The target is the gamma-glutamylcyclotransferase AIG2-like domain-containing protein from Oceanithermus.

Target sequence: MEVAGVFAYGSLLPGERYHAVARRAGLLRRTPARLEGHRLYALPAGYPAAVPGAGAVEGELFEFRDLEAALRVLDRFEAADGLYRRVVVRVKTPAGVRRAWAYLAEAAAVARRGGVPWPSGRWRGRRA

Starting nanobody, numbered sequentially along the chain: EVQLVESGGGLVQPGGSLTLSCAASGFTVSSYLMAWYRQAPGKKRELVAAILRSGGTSYMDSVKGRFTISRDNAKNSVYLQMNSLRAEDTAVYYCARHTAGPNATVSWGQGTLVTVSS

Every structure and binding outcome here is computed, and none is measured.

## Trial 1: S58Y

S58Y enlarges a binder CDR2 serine that rests against target W118. As a result of this mutation, predicted affinity decreases. The variant has no reliable placement on the target, so its contacts cannot be read, though the ring may be too bulky beside W118. The starting design remains the running best.

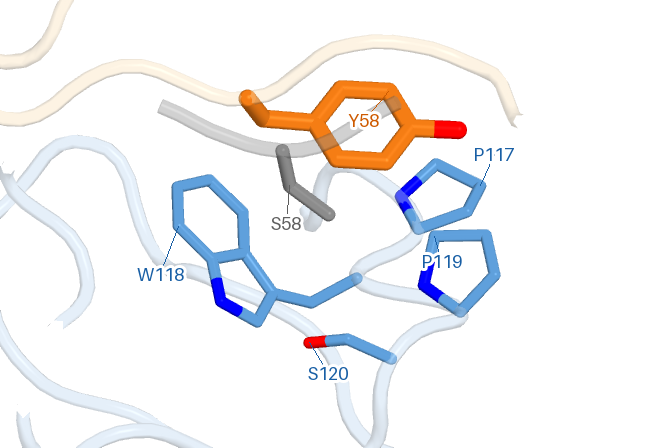
S58Y near target P117, W118, P119 and S120, with the old side chain gray, the new one orange and target residues blue. Dashes in these pictures mark polar contacts in a single prediction; the description keeps to bonds found in a majority of the models.

## Trial 2: S54Q/T57Y

Both mutations lie in CDR2, where S54 grazes target R126 and R127, and T57 grazes target W118 and R126. As far as predicted binding goes, the pair is beneficial. Y57 now lies against target R127, while Q54 only brushes target A128. An aromatic face suits arginine's long, flat-ended side chain and may explain the gain, but neither mutation is tested alone. Both are carried forward.

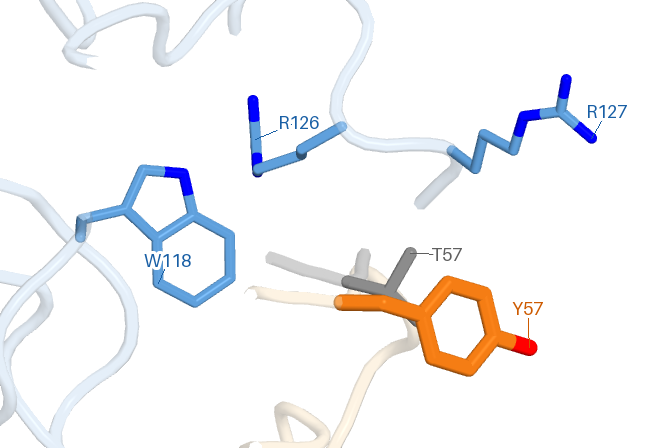
T57Y with target W118, R126 and R127.

## Trial 3: Y57F/T99I

Y57F removes the hydroxyl from the ring against target R127, and T99I replaces a CDR3 threonine at the fringe of target P44 and R113. Set against the running best, the variant is about equal in predicted binding. F57 contacts target R127 and A128, I99 hardly reaches target P44, and binder R53 gains a hydrogen bond to the backbone of target A45. The hydroxyl seems dispensable, unless opposing effects cancel. Neither mutation is kept.

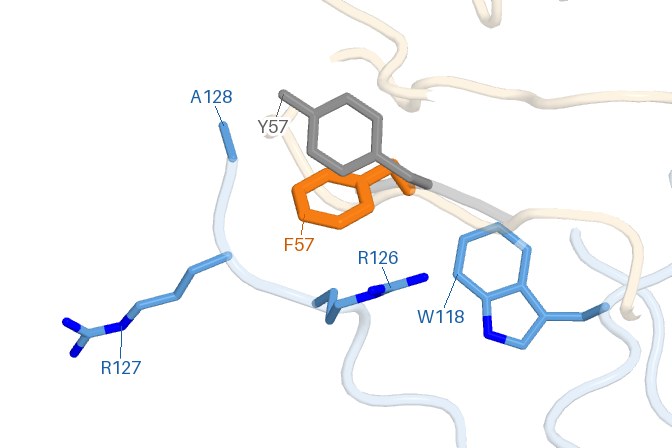
Y57F with target W118, R126, R127 and A128.

## Trial 4: S58N

S58N puts an amide in place of the CDR2 serine against target W118. The model says this strengthens the interface. N58 keeps that contact and hydrogen bonds to both the backbone and side chain of target S120, while binder Q54 gains a backbone hydrogen bond to target R127. Asparagine probably has the reach and polarity to engage S120 without crowding W118. S58N joins the running best.

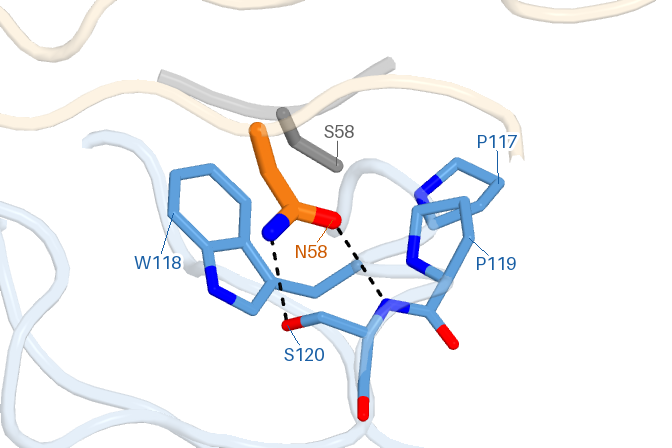
S58N with target P117, W118, P119 and S120.

## Trial 5: N58M/P102W

N58M replaces the amide that engages target W118 and S120, and P102W enlarges a CDR3 proline that skims target R112 and R113. As a result, predicted affinity falls sharply. M58 lies against target W118 and P119 without the S120 hydrogen bonds, W102 meets target R113, and binder R53 meets target A45. The added packing may be a poor exchange for those bonds, although the tryptophan could also be costly. Both mutations are dropped.

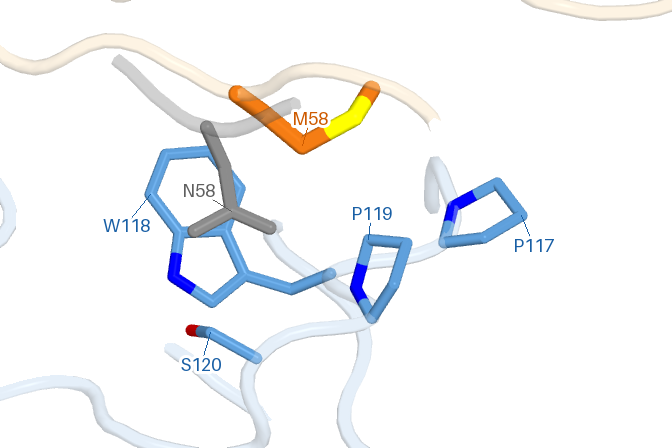
N58M with target P117, W118, P119 and S120.

## Trial 6: Y59N

Y59N shrinks a CDR2 tyrosine in marginal contact with target P119. For predicted binding, the mutation is detrimental. N59 is just as peripheral, and binder M60 gains contact with target P119, so the contacts do not explain the loss. Y59 stays.

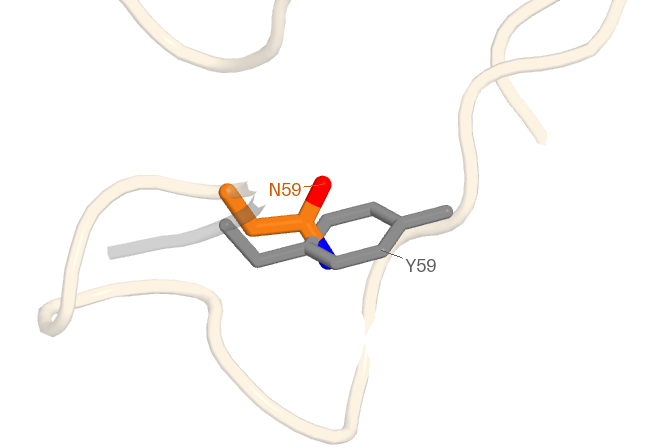
Y59N, with no target residue near enough to draw.

## Trial 7: G55T/N58Y

In CDR2, G55T adds a branched side chain at the edge of target R127, and N58Y replaces the partner of target W118 and S120. Compared with the running best, the variant's predicted binding is far inferior. No dependable complex emerges. Tyrosine at 58 is already unfavorable alone in trial 1 and here displaces a useful amide, so the share due to G55T is unknown. Neither is kept.

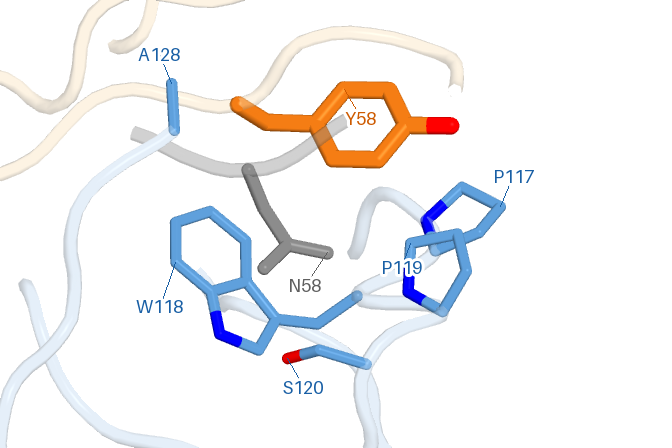
N58Y with target P117, W118, P119, S120 and A128.

## Trial 8: G55F/A104V

G55F puts a ring on the CDR2 glycine near target R127. A104V enlarges a CDR3 alanine that rests on target R113 and shares a backbone hydrogen bond with target R112. The model says the pair greatly weakens the interface, and it cannot place the binder with confidence. Valine may crowd the target helix, or CDR2 may need glycine's backbone freedom. The running best is unchanged.

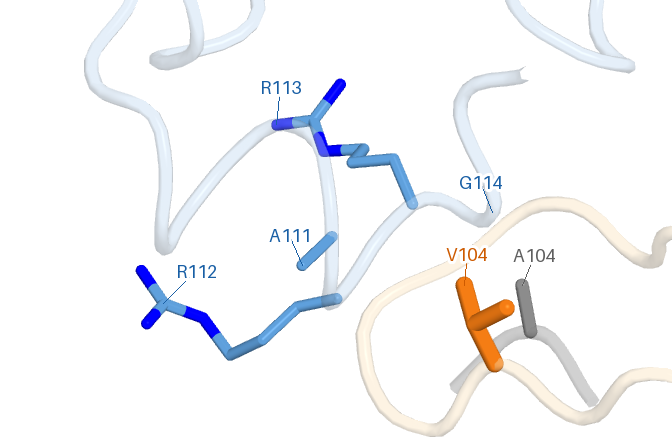
A104V with target A111, R112, R113 and G114.

## Trial 9: G55Y/G101L

Two binder glycines gain side chains: G55 in CDR2, which brushes target R127, and G101 in CDR3, which brushes target R112 and R113. With these mutations, predicted affinity drops steeply. The binding geometry is too uncertain to interpret. Glycine allows turns that other residues resist, so either loop might be distorted. Both glycines stay.

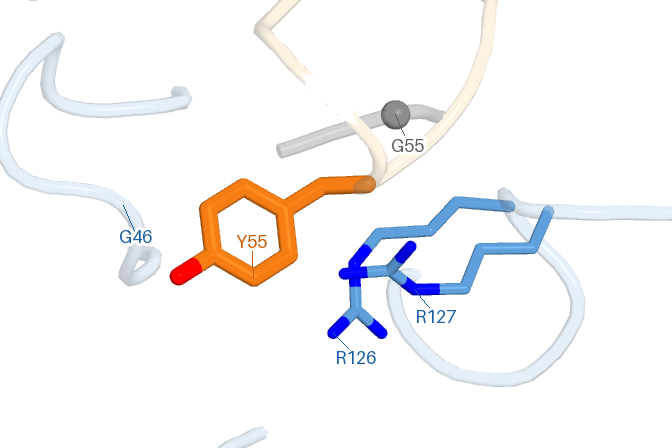
G55Y, overlaid on the earlier design's pose, with target G46, R126 and R127.

## Trial 10: N58Y/A100M

N58Y replaces the CDR2 amide at target W118 and S120, while A100M lengthens a CDR3 alanine lying against target P44 and A45. In terms of predicted binding, the combination is highly detrimental. As with the earlier Y58 variants, no trustworthy pose results. That makes tyrosine the likelier cause and leaves methionine at 100 unresolved. Both are discarded.

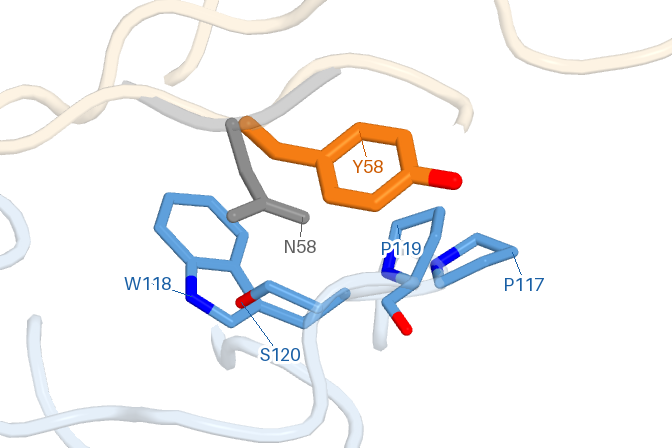
N58Y, overlaid on the earlier design's pose, with target P117, W118, P119 and S120.

## Trial 11: L52Y/Q54D

In CDR2, L52Y alters the leucine against target W118 and W123, and Q54D puts an acid where the binder backbone bonds to target R127. Next to the running best, this variant is predicted to bind far less well. Its placement is unreliable. Tyrosine may not fit against the two tryptophans as leucine does, but the aspartate's effect cannot be separated. Neither is carried forward.

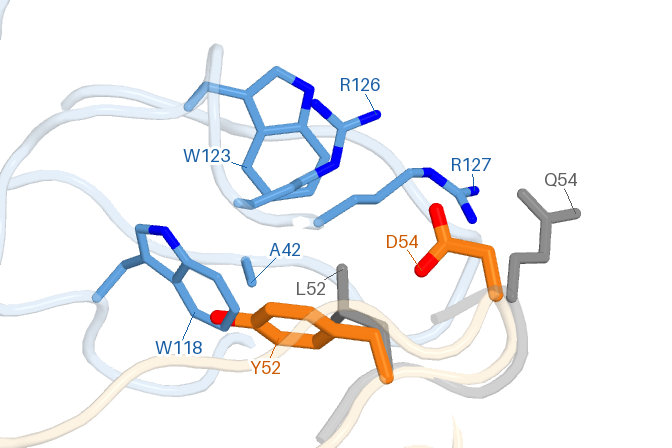
L52Y/Q54D, overlaid on the earlier design's pose, with target A42, W118, W123, R126 and R127.

## Trial 12: Y57W/P102N

Y57W widens a CDR2 residue that, in the running best, shares a backbone hydrogen bond with target R126. P102N replaces the CDR3 proline skimming target R112 and R113. The model says the pair strengthens the interface. W57 keeps the backbone bond and lies against target R127, while N102 both contacts and hydrogen bonds to target R113. A broad ring for one arginine and an acceptor for the other could each contribute. Both enter the running best.

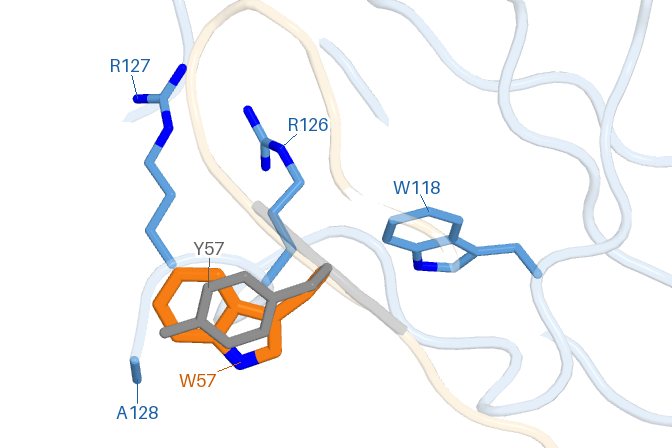
Y57W with target W118, R126, R127 and A128.

## Trial 13: T99G/A104G

Two CDR3 side chains are removed: T99 lightly touches target P44 and R113, and A104 rests on target R113 while bonding to the backbone of target R112. As a result, predicted affinity decreases. G104 keeps the bond but loses the packing, and G99 stays peripheral. Binder H98 and A100 both lose target P44, and A100 also loses target A45. In exchange, binder L33 reaches target A42 and H98 bonds to the backbone of target G114. A more flexible loop probably sits less snugly. Neither mutation is kept.

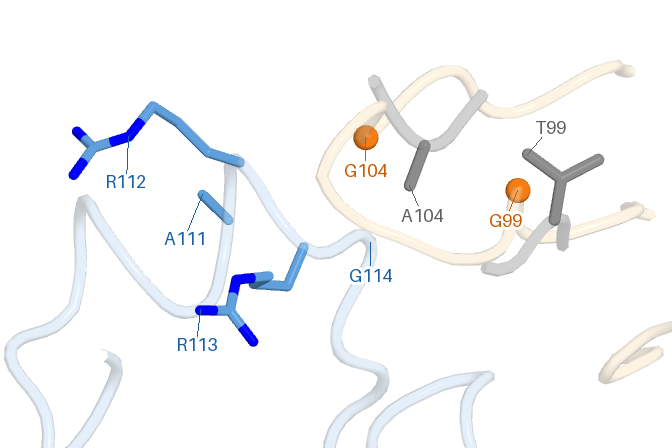
T99G/A104G with target A111, R112, R113 and G114.

## Trial 14: R53P/G56S

In CDR2 of the running best, R53 only grazes target P44 and A45, and G56 grazes target W118, R126 and R127. As far as predicted binding goes, R53P/G56S is strongly detrimental. P53 retains only a faint contact with target P44, as does S56 with target W118, and binder W57 loses its backbone bond to target R126. Adding proline or removing glycine could each reshape the loop. Both mutations are dropped.

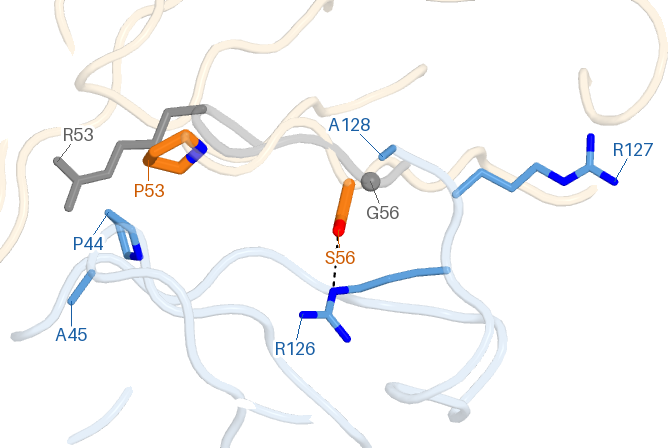
R53P/G56S with target P44, A45, R126, R127 and A128.

## Trial 15: Q54Y

Q54Y places a ring on the CDR2 residue whose backbone bonds to target R127. Set against the running best, the variant is inferior in predicted binding. Y54 keeps that bond, but binder N102 no longer packs against target R113. The local contacts offer no clear cause, and the binder may shift as a whole. Q54 stays.

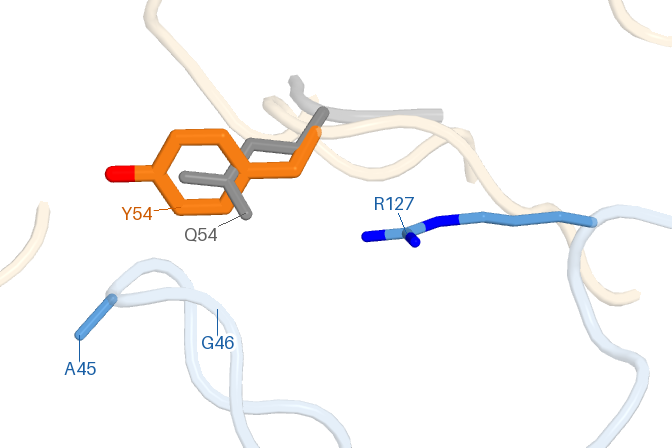
Q54Y with target A45, G46 and R127.

## Trial 16: L33M

L33M lengthens the CDR1 leucine seated on target P44 and V116. According to the model, this weakens the interface. M33 keeps both contacts and adds target A42, but binder framework residue L47 loses target P117. The longer chain may gain locally while disturbing the fit elsewhere. L33 is retained.

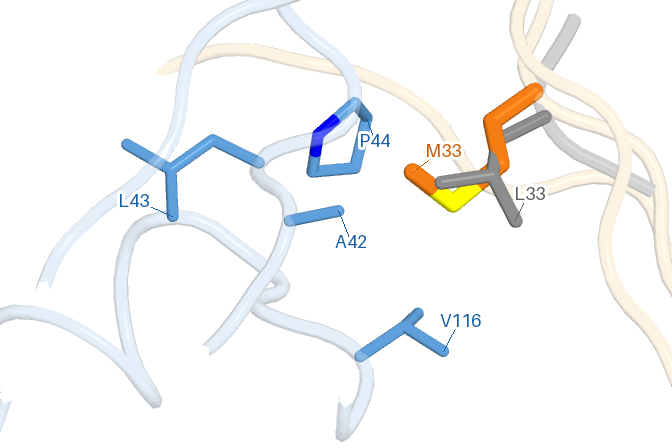
L33M with target A42, L43, P44 and V116.

## Trial 17: H98L

H98L replaces the CDR3 histidine that lies against target P44 and V116. As a result, predicted affinity decreases. L98 holds on to target P44 but trades target V116 for G114, suggesting that the flat ring fits this surface better than a branched chain. H98 stays.

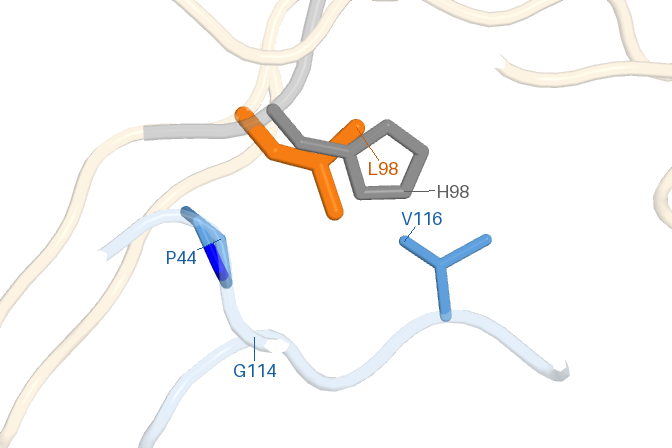
H98L with target P44, G114 and V116.

## The final design and what the target favors

The overall best is the trial 12 design, S54Q/T57W/S58N/P102N relative to the start. Its predicted binding is far better than that of the starting nanobody, and its modelled interface is moderately confident.

Final sequence: EVQLVESGGGLVQPGGSLTLSCAASGFTVSSYLMAWYRQAPGKKRELVAAILRQGGWNYMDSVKGRFTISRDNAKNSVYLQMNSLRAEDTAVYYCARHTAGNNATVSWGQGTLVTVSS

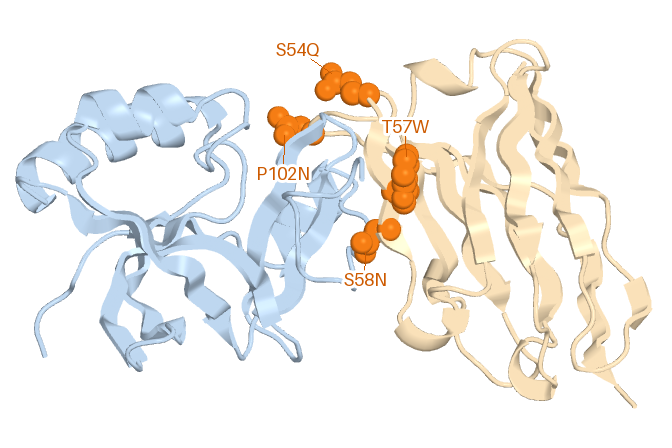
The whole final complex, with the target pale blue, the binder pale orange and side chains that differ from the start as orange spheres.

The predictions favor a closely fitted, mostly nonpolar center. Binder L33 and H98 cover target P44 and V116, and each outperforms its one tested replacement. Binder L47 lies on target V116, P117 and P119, L52 on target W118 and W123, and A100 on target P44 and A45, although no trial isolates these positions.

Around that center, the clearest preference is for asparagine at binder 58, which packs against target W118 and hydrogen bonds to target S120. Paired mutations also support an aromatic residue at binder 57 against target R127 and a small amide at binder 102 against target R113. Backbone hydrogen bonds tie binder Q54, W57 and A104 to target R127, R126 and R112, respectively.

The predictions disfavor tyrosine at binder 54 or 58 and asparagine at 59. They also argue for caution in replacing binder G55, G56 or G101, adding proline at 53, or stripping 99 and 104 to glycine, though all of that evidence comes from paired mutations. Extra contact alone does not ensure better predicted binding, especially when existing hydrogen bonds or packing are lost.